User: The target is a polymerase nucleotidyl transferase domain-containing protein from Cyanophyceae, possibly a single domain of it: MAQLQTLMPILQEFRQELAKFYGNRLVKLILFGSQARGNANEDSDIDIMVVLKGPISPGDEVIRMADIATQLDLKYNTFISLIPIADEDFVHRQTPLMDNIRREGIVL

The starting binder is a nanobody: QLQLVESGGGLVQAGGSLRLSCTASGSTAGMGWFRQGPGKEREFVAVINVKNGITYYVDSVKGRFTISRDNAKNTLYLQMNSLKSEDTAVYYCAAEDPNTNRIIYWGKGTRVTVSS

Predicted complex (target, then binder):
Amino acid sequence: MAQLQTLMPILQEFRQELAKFYGNRLVKLILFGSQARGNANEDSDIDIMVVLKGPISPGDEVIRMADIATQLDLKYNTFISLIPIADEDFVHRQTPLMDNIRREGIVL
Amino acid sequence: QLQLVESGGGLVQAGGSLRLSCTASGSTAGMGWFRQGPGKEREFVAVINVKNGITYYVDSVKGRFTISRDNAKNTLYLQMNSLKSEDTAVYYCAAEDPNTNRIIYWGKGTRVTVSS
Repeated sequence: MAQLQTLMPILQEFRQELAKFYGNRLVKLILFGSQARGNANEDSDIDIMVVLKGPISPGDEVIRMADIATQLDLKYNTFISLIPIADEDFVHRQTPLMDNIRREGIVL
Repeated sequence: QLQLVESGGGLVQAGGSLRLSCTASGSTAGMGWFRQGPGKEREFVAVINVKNGITYYVDSVKGRFTISRDNAKNTLYLQMNSLKSEDTAVYYCAAEDPNTNRIIYWGKGTRVTVSS
């Protein structure tokens, strides 16, 4: 899948649908992982961090987003993998994963 | 190795305009602009399909920025109008390898500073 001419339009659609659903709770959407590094293959997931205002229950937020993600996956034959995170945790959490996302992630 | 050279960055007052250029050393597939503001993550700005000319933009720049390409010169442009302080960033050109579809080449960036 061509990353710039195919993937970015799909992810823009996903961002728009999440913005309709979450409103101002949606702080940012970040592409990370192999797609962000530019070394994905055809079987690679599309790894997305969803930064939301306030305290969250990550499991509940994945369930809430599931229909939106599934519809895009069916439409475009993709595998969207979601990690919800509270905005406070995104700013303050100090893990190797978070360091990689801050360095290599692409805000959508 | 495909090389990308950006130019056209500079200091501009809010409400002003700038045009960025990016010249590729060879053929590309898709091309796009990304930016990184001070202390922020890199952000998608705009992309163009080099065959059919279809464009996509991040919402914050729609109506203000226009991406375009001169295929004969292998040159990508970003016309930036109605600039705001939040547009301050290093702007990066990105291009897809036409043969592999998965390899992305990045330019060194050109700095845009929007003063109020």

Where do they meet?

Expert: The site joins the target's N-terminus, Ala2 to Gln5, with the following helix and the C-terminal loop around Val107. Numbering is sequential along each chain, without an antibody scheme. All structures and changes in binding here are computational predictions, unconfirmed by measurement.

User: What does phenylalanine in place of the binder's Gly32 do?

Expert: Gly32 only grazes target Leu4. Predicted affinity falls. The ring rests against target Leu4 and Gln5, but binder Phe34 and Val47 lose contact with Leu4, suggesting that the added bulk displaces existing packing.

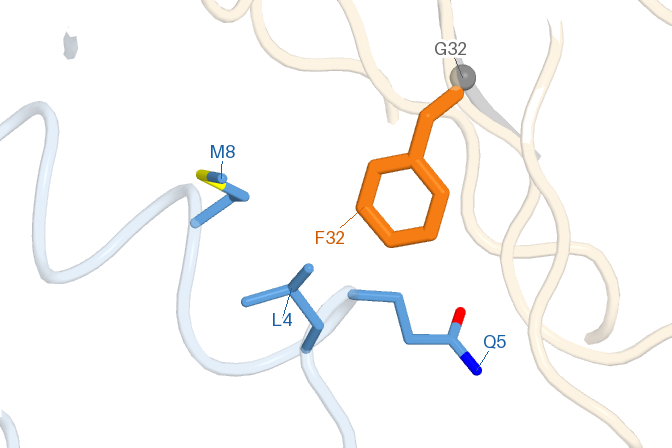
Phenylalanine (orange) in place of Gly32 (gray), with target Leu4, Gln5 and Met8 (blue). Throughout, dashed lines are the polar contacts of just the one model drawn; the text follows the consensus of the predictions, so the two can differ.

User: And glutamine in place of Val47?

Expert: This framework valine lies against target Leu4. The candidate underperforms badly in silico and has no reliable pose. A longer, polar side chain probably fits poorly beside the leucine.

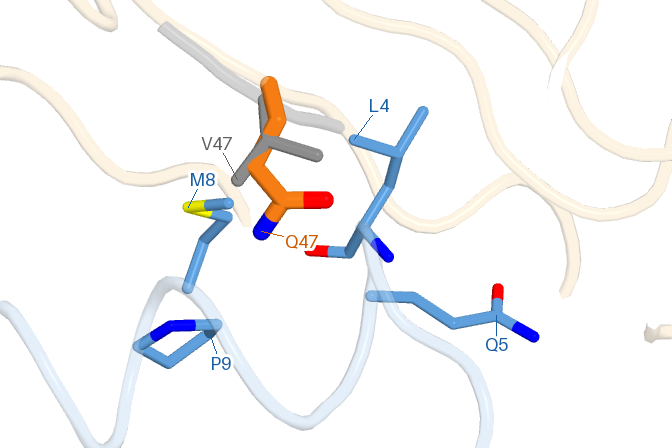
Glutamine in place of Val47, overlaid on the earlier pose, with target Leu4, Met8 and Pro9.

User: Leucine in place of the binder's Arg102?

Expert: The arginine touches target Ala40 and hydrogen-bonds to its backbone. Predicted affinity is about the same, so the starting design remains the current lead. Leucine meets target Ala40 and Asn41, while binder Ile104 gains a backbone hydrogen bond with target Gly38, perhaps offsetting the lost bond.

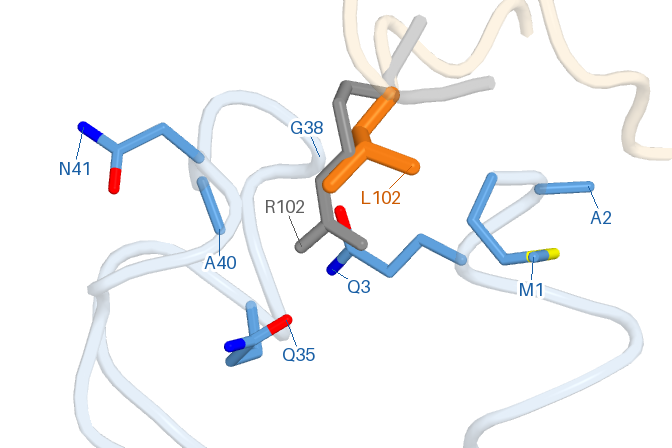
Leucine in place of Arg102, with target Gly38, Ala40 and Asn41.

User: What about aspartate in place of Lys51?

Expert: Lys51, in CDR2, has no lasting contact with the target. The predicted effect is positive, and this candidate becomes the current lead. Aspartate only brushes target Gln5, so these contacts do not explain the gain.

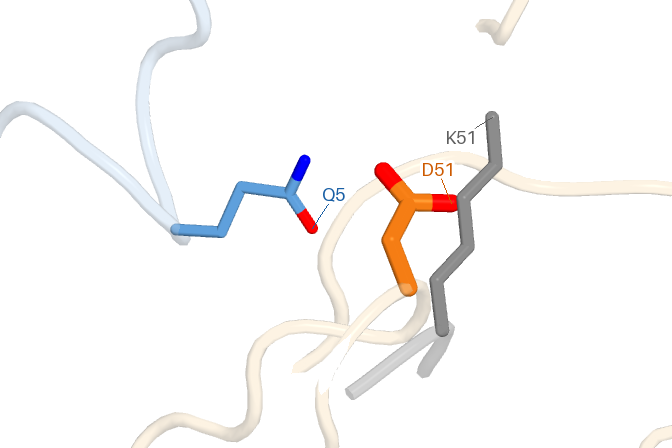
Aspartate in place of Lys51, with target Gln5.

User: Aspartate in place of Glu96?

Expert: Glu96, in CDR3, sits against target Ala2, Gln3 and Leu4, hydrogen-bonding to the backbone of Gln3 and Leu4. Predicted affinity rises, and the substitution is kept. Aspartate preserves those contacts and also bonds to the backbone of target Gln5. The shorter side chain probably positions its carboxylate better for this run of backbone NH groups.

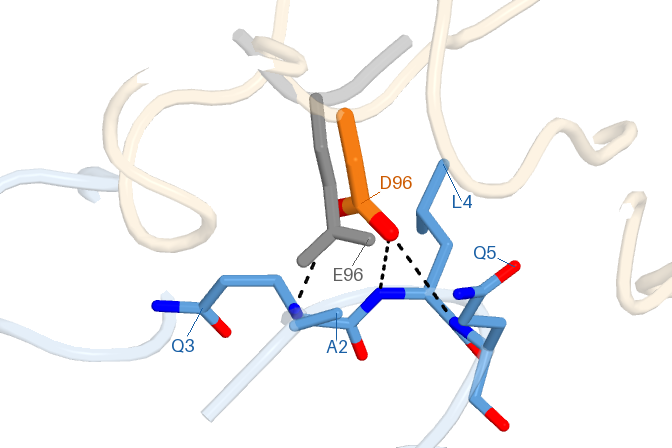
Aspartate in place of Glu96, with target Ala2 through Gln5.

User: How does serine in place of the binder's Arg102 fare?

Expert: In the current lead, arginine touches target Asn41 and Glu42 and bonds to the Asn41 backbone. The predicted effect is roughly neutral, so arginine stays. Serine hydrogen-bonds with the backbone of target Asn39 and Ala40 instead. This loop seems to accommodate quite different partners.

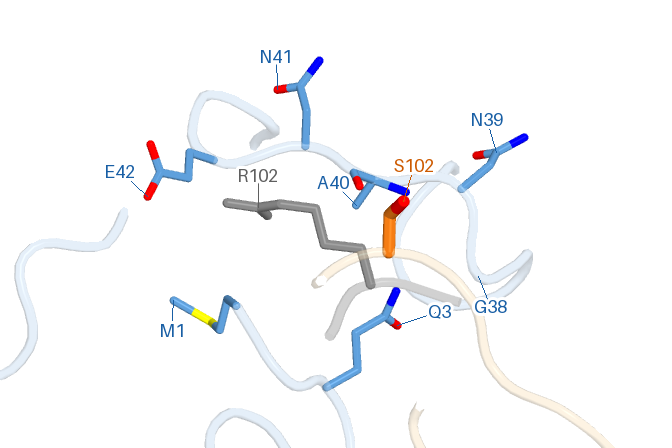
Serine in place of Arg102, with target Asn39 through Glu42.

User: Phenylalanine in place of Asn49, together with leucine in place of Ile103?

Expert: Asn49 rests on target Gln5, and Ile103 skims target Gly38. The pair brings a large predicted loss, with no dependable pose. An aromatic ring might crowd Gln5, but neither substitution can be blamed individually.

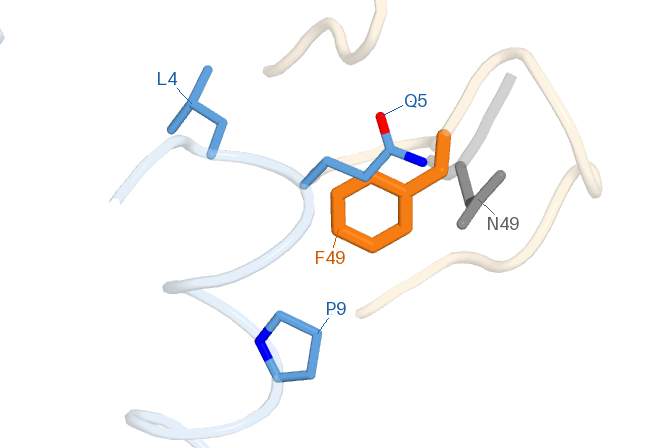
Phenylalanine in place of Asn49, with target Leu4, Gln5 and Pro9.

User: Glycine in place of Ala29, together with phenylalanine in place of Asn101?

Expert: Ala29 hardly reaches target Gln5, while Asn101 touches target Ala2 and makes backbone hydrogen bonds with Ala2 and Gln3. The candidate outperforms the current lead in silico, and both substitutions carry forward. Gly29 stays marginal, and Phe101 keeps the Ala2 packing and Gln3 bond. The contacts offer no clear explanation, and the credit belongs to the pair.

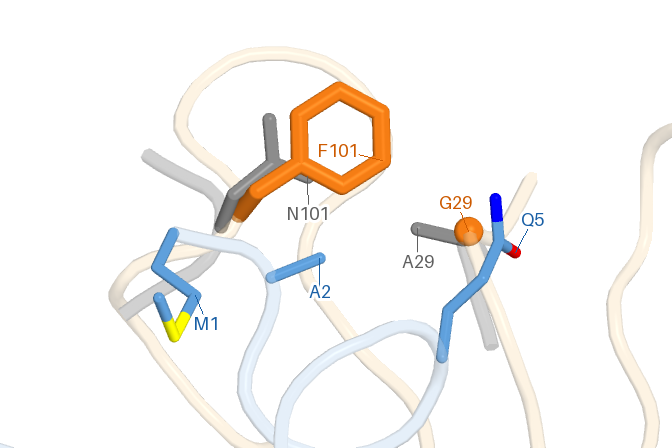
Phenylalanine in place of Asn101 and glycine in place of Ala29, with target Met1, Ala2 and Gln5.

User: Asparagine in place of Asp96?

Expert: Asp96 touches target Ala2 and Leu4 and bonds to the backbone from Gln3 to Gln5. Predicted affinity falls sharply, and no trustworthy pose emerges. Asparagine is similar in size but neutral, with a hydrogen-bond donor replacing an acceptor, which suggests that the carboxylate itself matters.

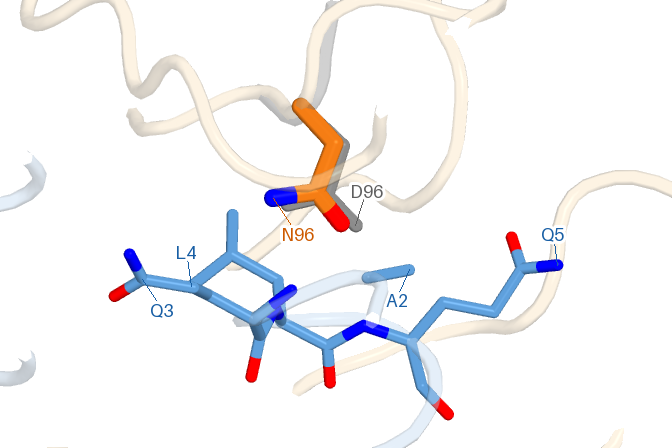
Asparagine in place of Asp96, overlaid on the earlier pose, with target Ala2 through Gln5.

User: Alanine in place of Gly29, plus glutamate in place of Asp96?

Expert: Gly29 grazes target Gln5, and Asp96 holds the backbone just described. This double reversion is expected to reduce affinity greatly. Alanine still only grazes Gln5, glutamate bonds to the Gln3 and Leu4 backbone but misses Gln5, and binder Arg102 loses its backbone bond to target Gln3. That fits the earlier preference for aspartate, although position 29 may contribute.

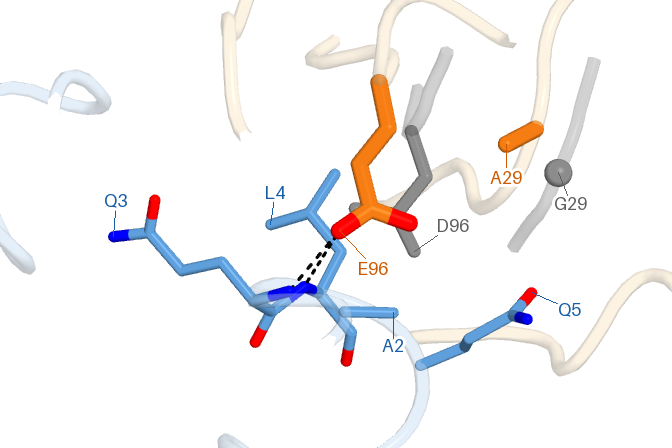
Glutamate in place of Asp96 and alanine in place of Gly29, with target Ala2 through Gln5.

User: What happens with isoleucine in place of Gly30?

Expert: The glycine's backbone hydrogen-bonds to target Gln5. The predicted effect is strongly negative. The binder cannot be placed with confidence, possibly because a branched side chain lacks room or distorts the backbone here.

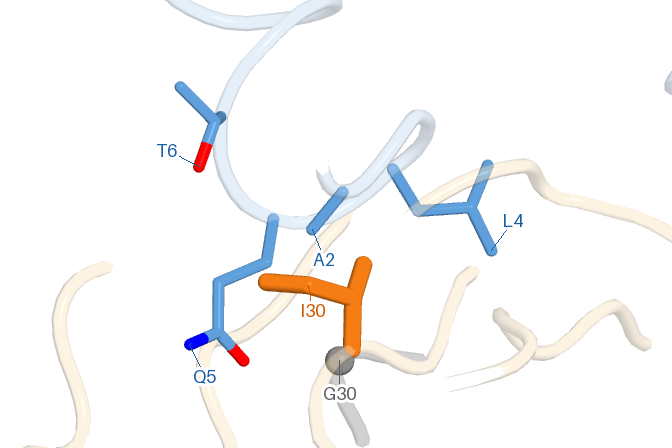
Isoleucine in place of Gly30, overlaid on the earlier pose, with target Leu4, Gln5 and Thr6.

User: Arginine in place of Ile104?

Expert: Ile104 lies against target Gln3 and Leu4. The result is a predicted loss. Arginine touches target Leu4 and Gly38 and bonds to the backbone of Ala2 and Gln35. However, binder Asp96 loses its bonds to target Gln3 and Gln5, and binder Arg102 its bond to Gln3. The new contacts apparently cost more valuable ones.

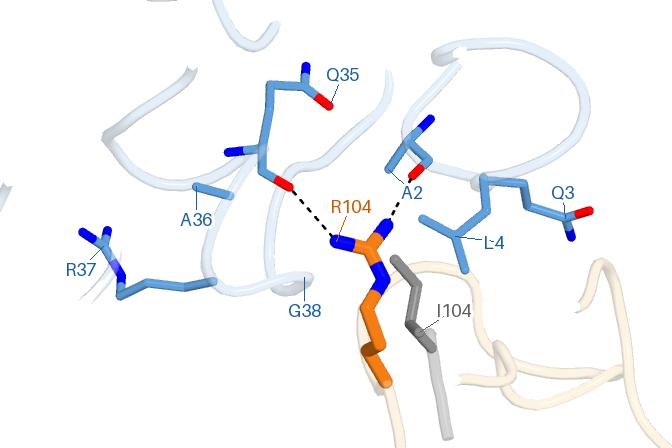
Arginine in place of Ile104, with target Ala2, Leu4, Gln35 and Gly38.

User: Serine in place of Val50?

Expert: Val50 bonds to target Gln5 through its backbone. The candidate underperforms in silico. Serine keeps that bond and adds its own, but binder Asp51 loses the bond it makes to Gln5 in the current lead, and binder Asp96 and Arg102 lose theirs to target Gln3. The hydroxyl may compete with an established network.

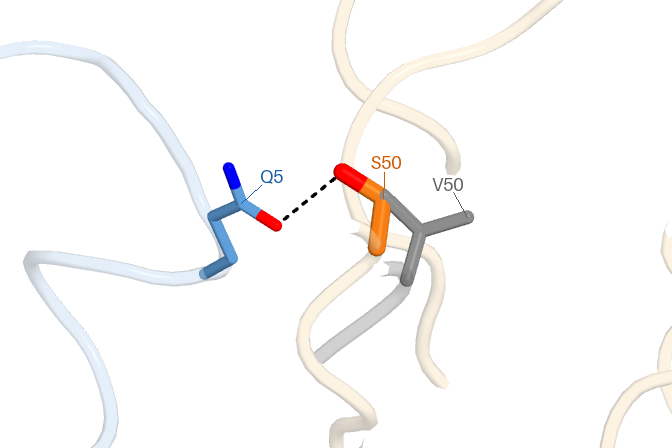
Serine in place of Val50, with target Gln5.

User: Tyrosine in place of Val47?

Expert: Val47 now contacts target Leu4 and Pro9. Predicted affinity falls steeply. Tyrosine touches target Leu4, Gln5 and Met8 and bonds to the Gln5 backbone, yet binder Asp96 and Arg102 lose their bonds to target Gln3. The ring probably nudges the target's N-terminus out of position.

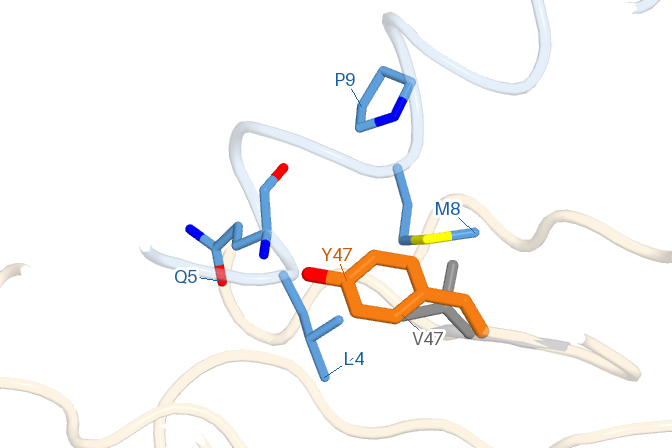
Tyrosine in place of Val47, with target Leu4, Gln5, Met8 and Pro9.

User: Tryptophan in place of Val47?

Expert: This replaces the same valine beside target Leu4 and Pro9. The predicted loss is large, and the pose is uncertain. Hydrophobic character alone seems insufficient when the side chain is this big.

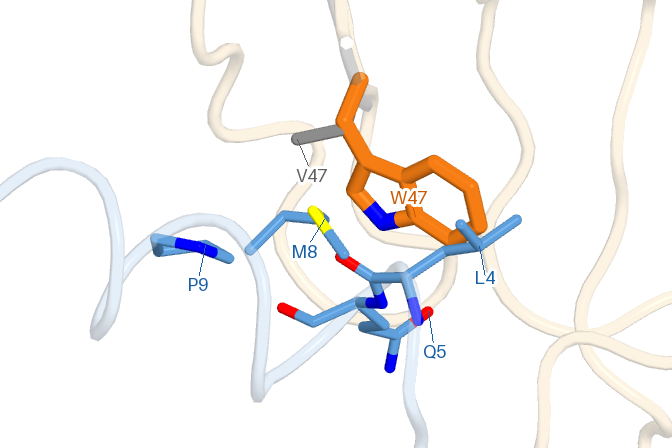
Tryptophan in place of Val47, overlaid on the earlier pose, with target Leu4, Met8 and Pro9.

User: Glutamate in place of Val47?

Expert: Valine's partners are again target Leu4 and Pro9. Glutamate is expected to reduce affinity severely and yields no convincing pose. Burying a charge there is probably costly, and since every replacement tried is larger than valine, limited space may be the common cause.

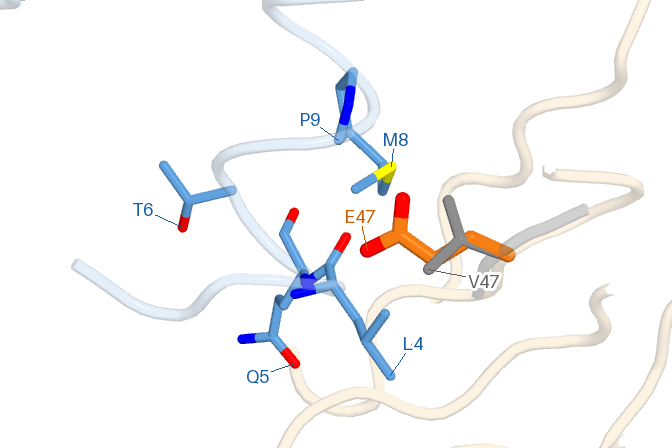
Glutamate in place of Val47, overlaid on the earlier pose, with target Leu4, Met8 and Pro9.

User: Which candidate is best overall?

Expert: The one carrying Gly29, Asp51, Asp96 and Phe101, which far outperforms the start in silico and has a confidently predicted interface: QLQLVESGGGLVQAGGSLRLSCTASGSTGGMGWFRQGPGKEREFVAVINVDNGITYYVDSVKGRFTISRDNAKNTLYLQMNSLKSEDTAVYYCAADDPNTFRIIYWGKGTRVTVSS

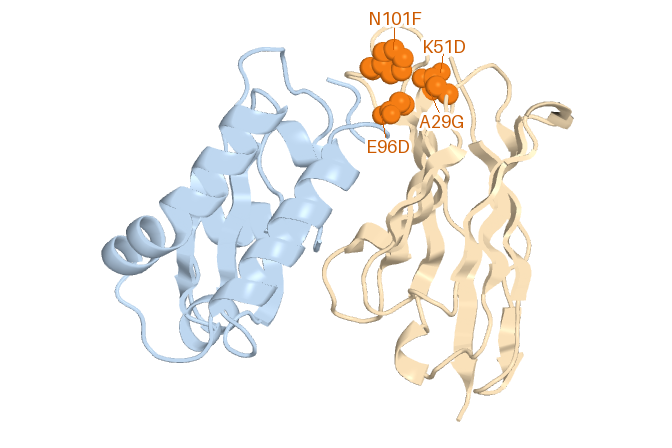
The final complex, with the target pale blue, the binder pale orange and side chains that differ from the start as orange spheres.

User: What does this target want from a binder?

Expert: The predictions favor a close fit around the target's N-terminus. Binder Asp96 supplies a short, charged acceptor for the backbone of target Gln3 to Gln5. Hydrophobic binder residues Phe34, Val47 and Ile104 surround target Leu4, while binder Asn49, Asp51 and the backbones of Gly30 and Val50 engage target Gln5. Binder Gly29 and Phe101 are favored as a pair, and position 102 tolerates arginine, leucine or serine.

The rest of the modelled interface is untested by substitution. Binder Arg42 and Phe44 pair with the backbone of target Val107, binder Phe44 and Tyr56 lean on the helix, and binder Glu41 and Asp59 form salt bridges with target Lys28 and Arg15, respectively.

In the binder, the predictions disfavor bulk at 30 and 32, larger residues at 47, serine at 50, a neutral amide or longer acid at 96, and arginine at 104. Added contacts do not appear to pay when they disturb the hydrogen bonds to the target's N-terminal backbone.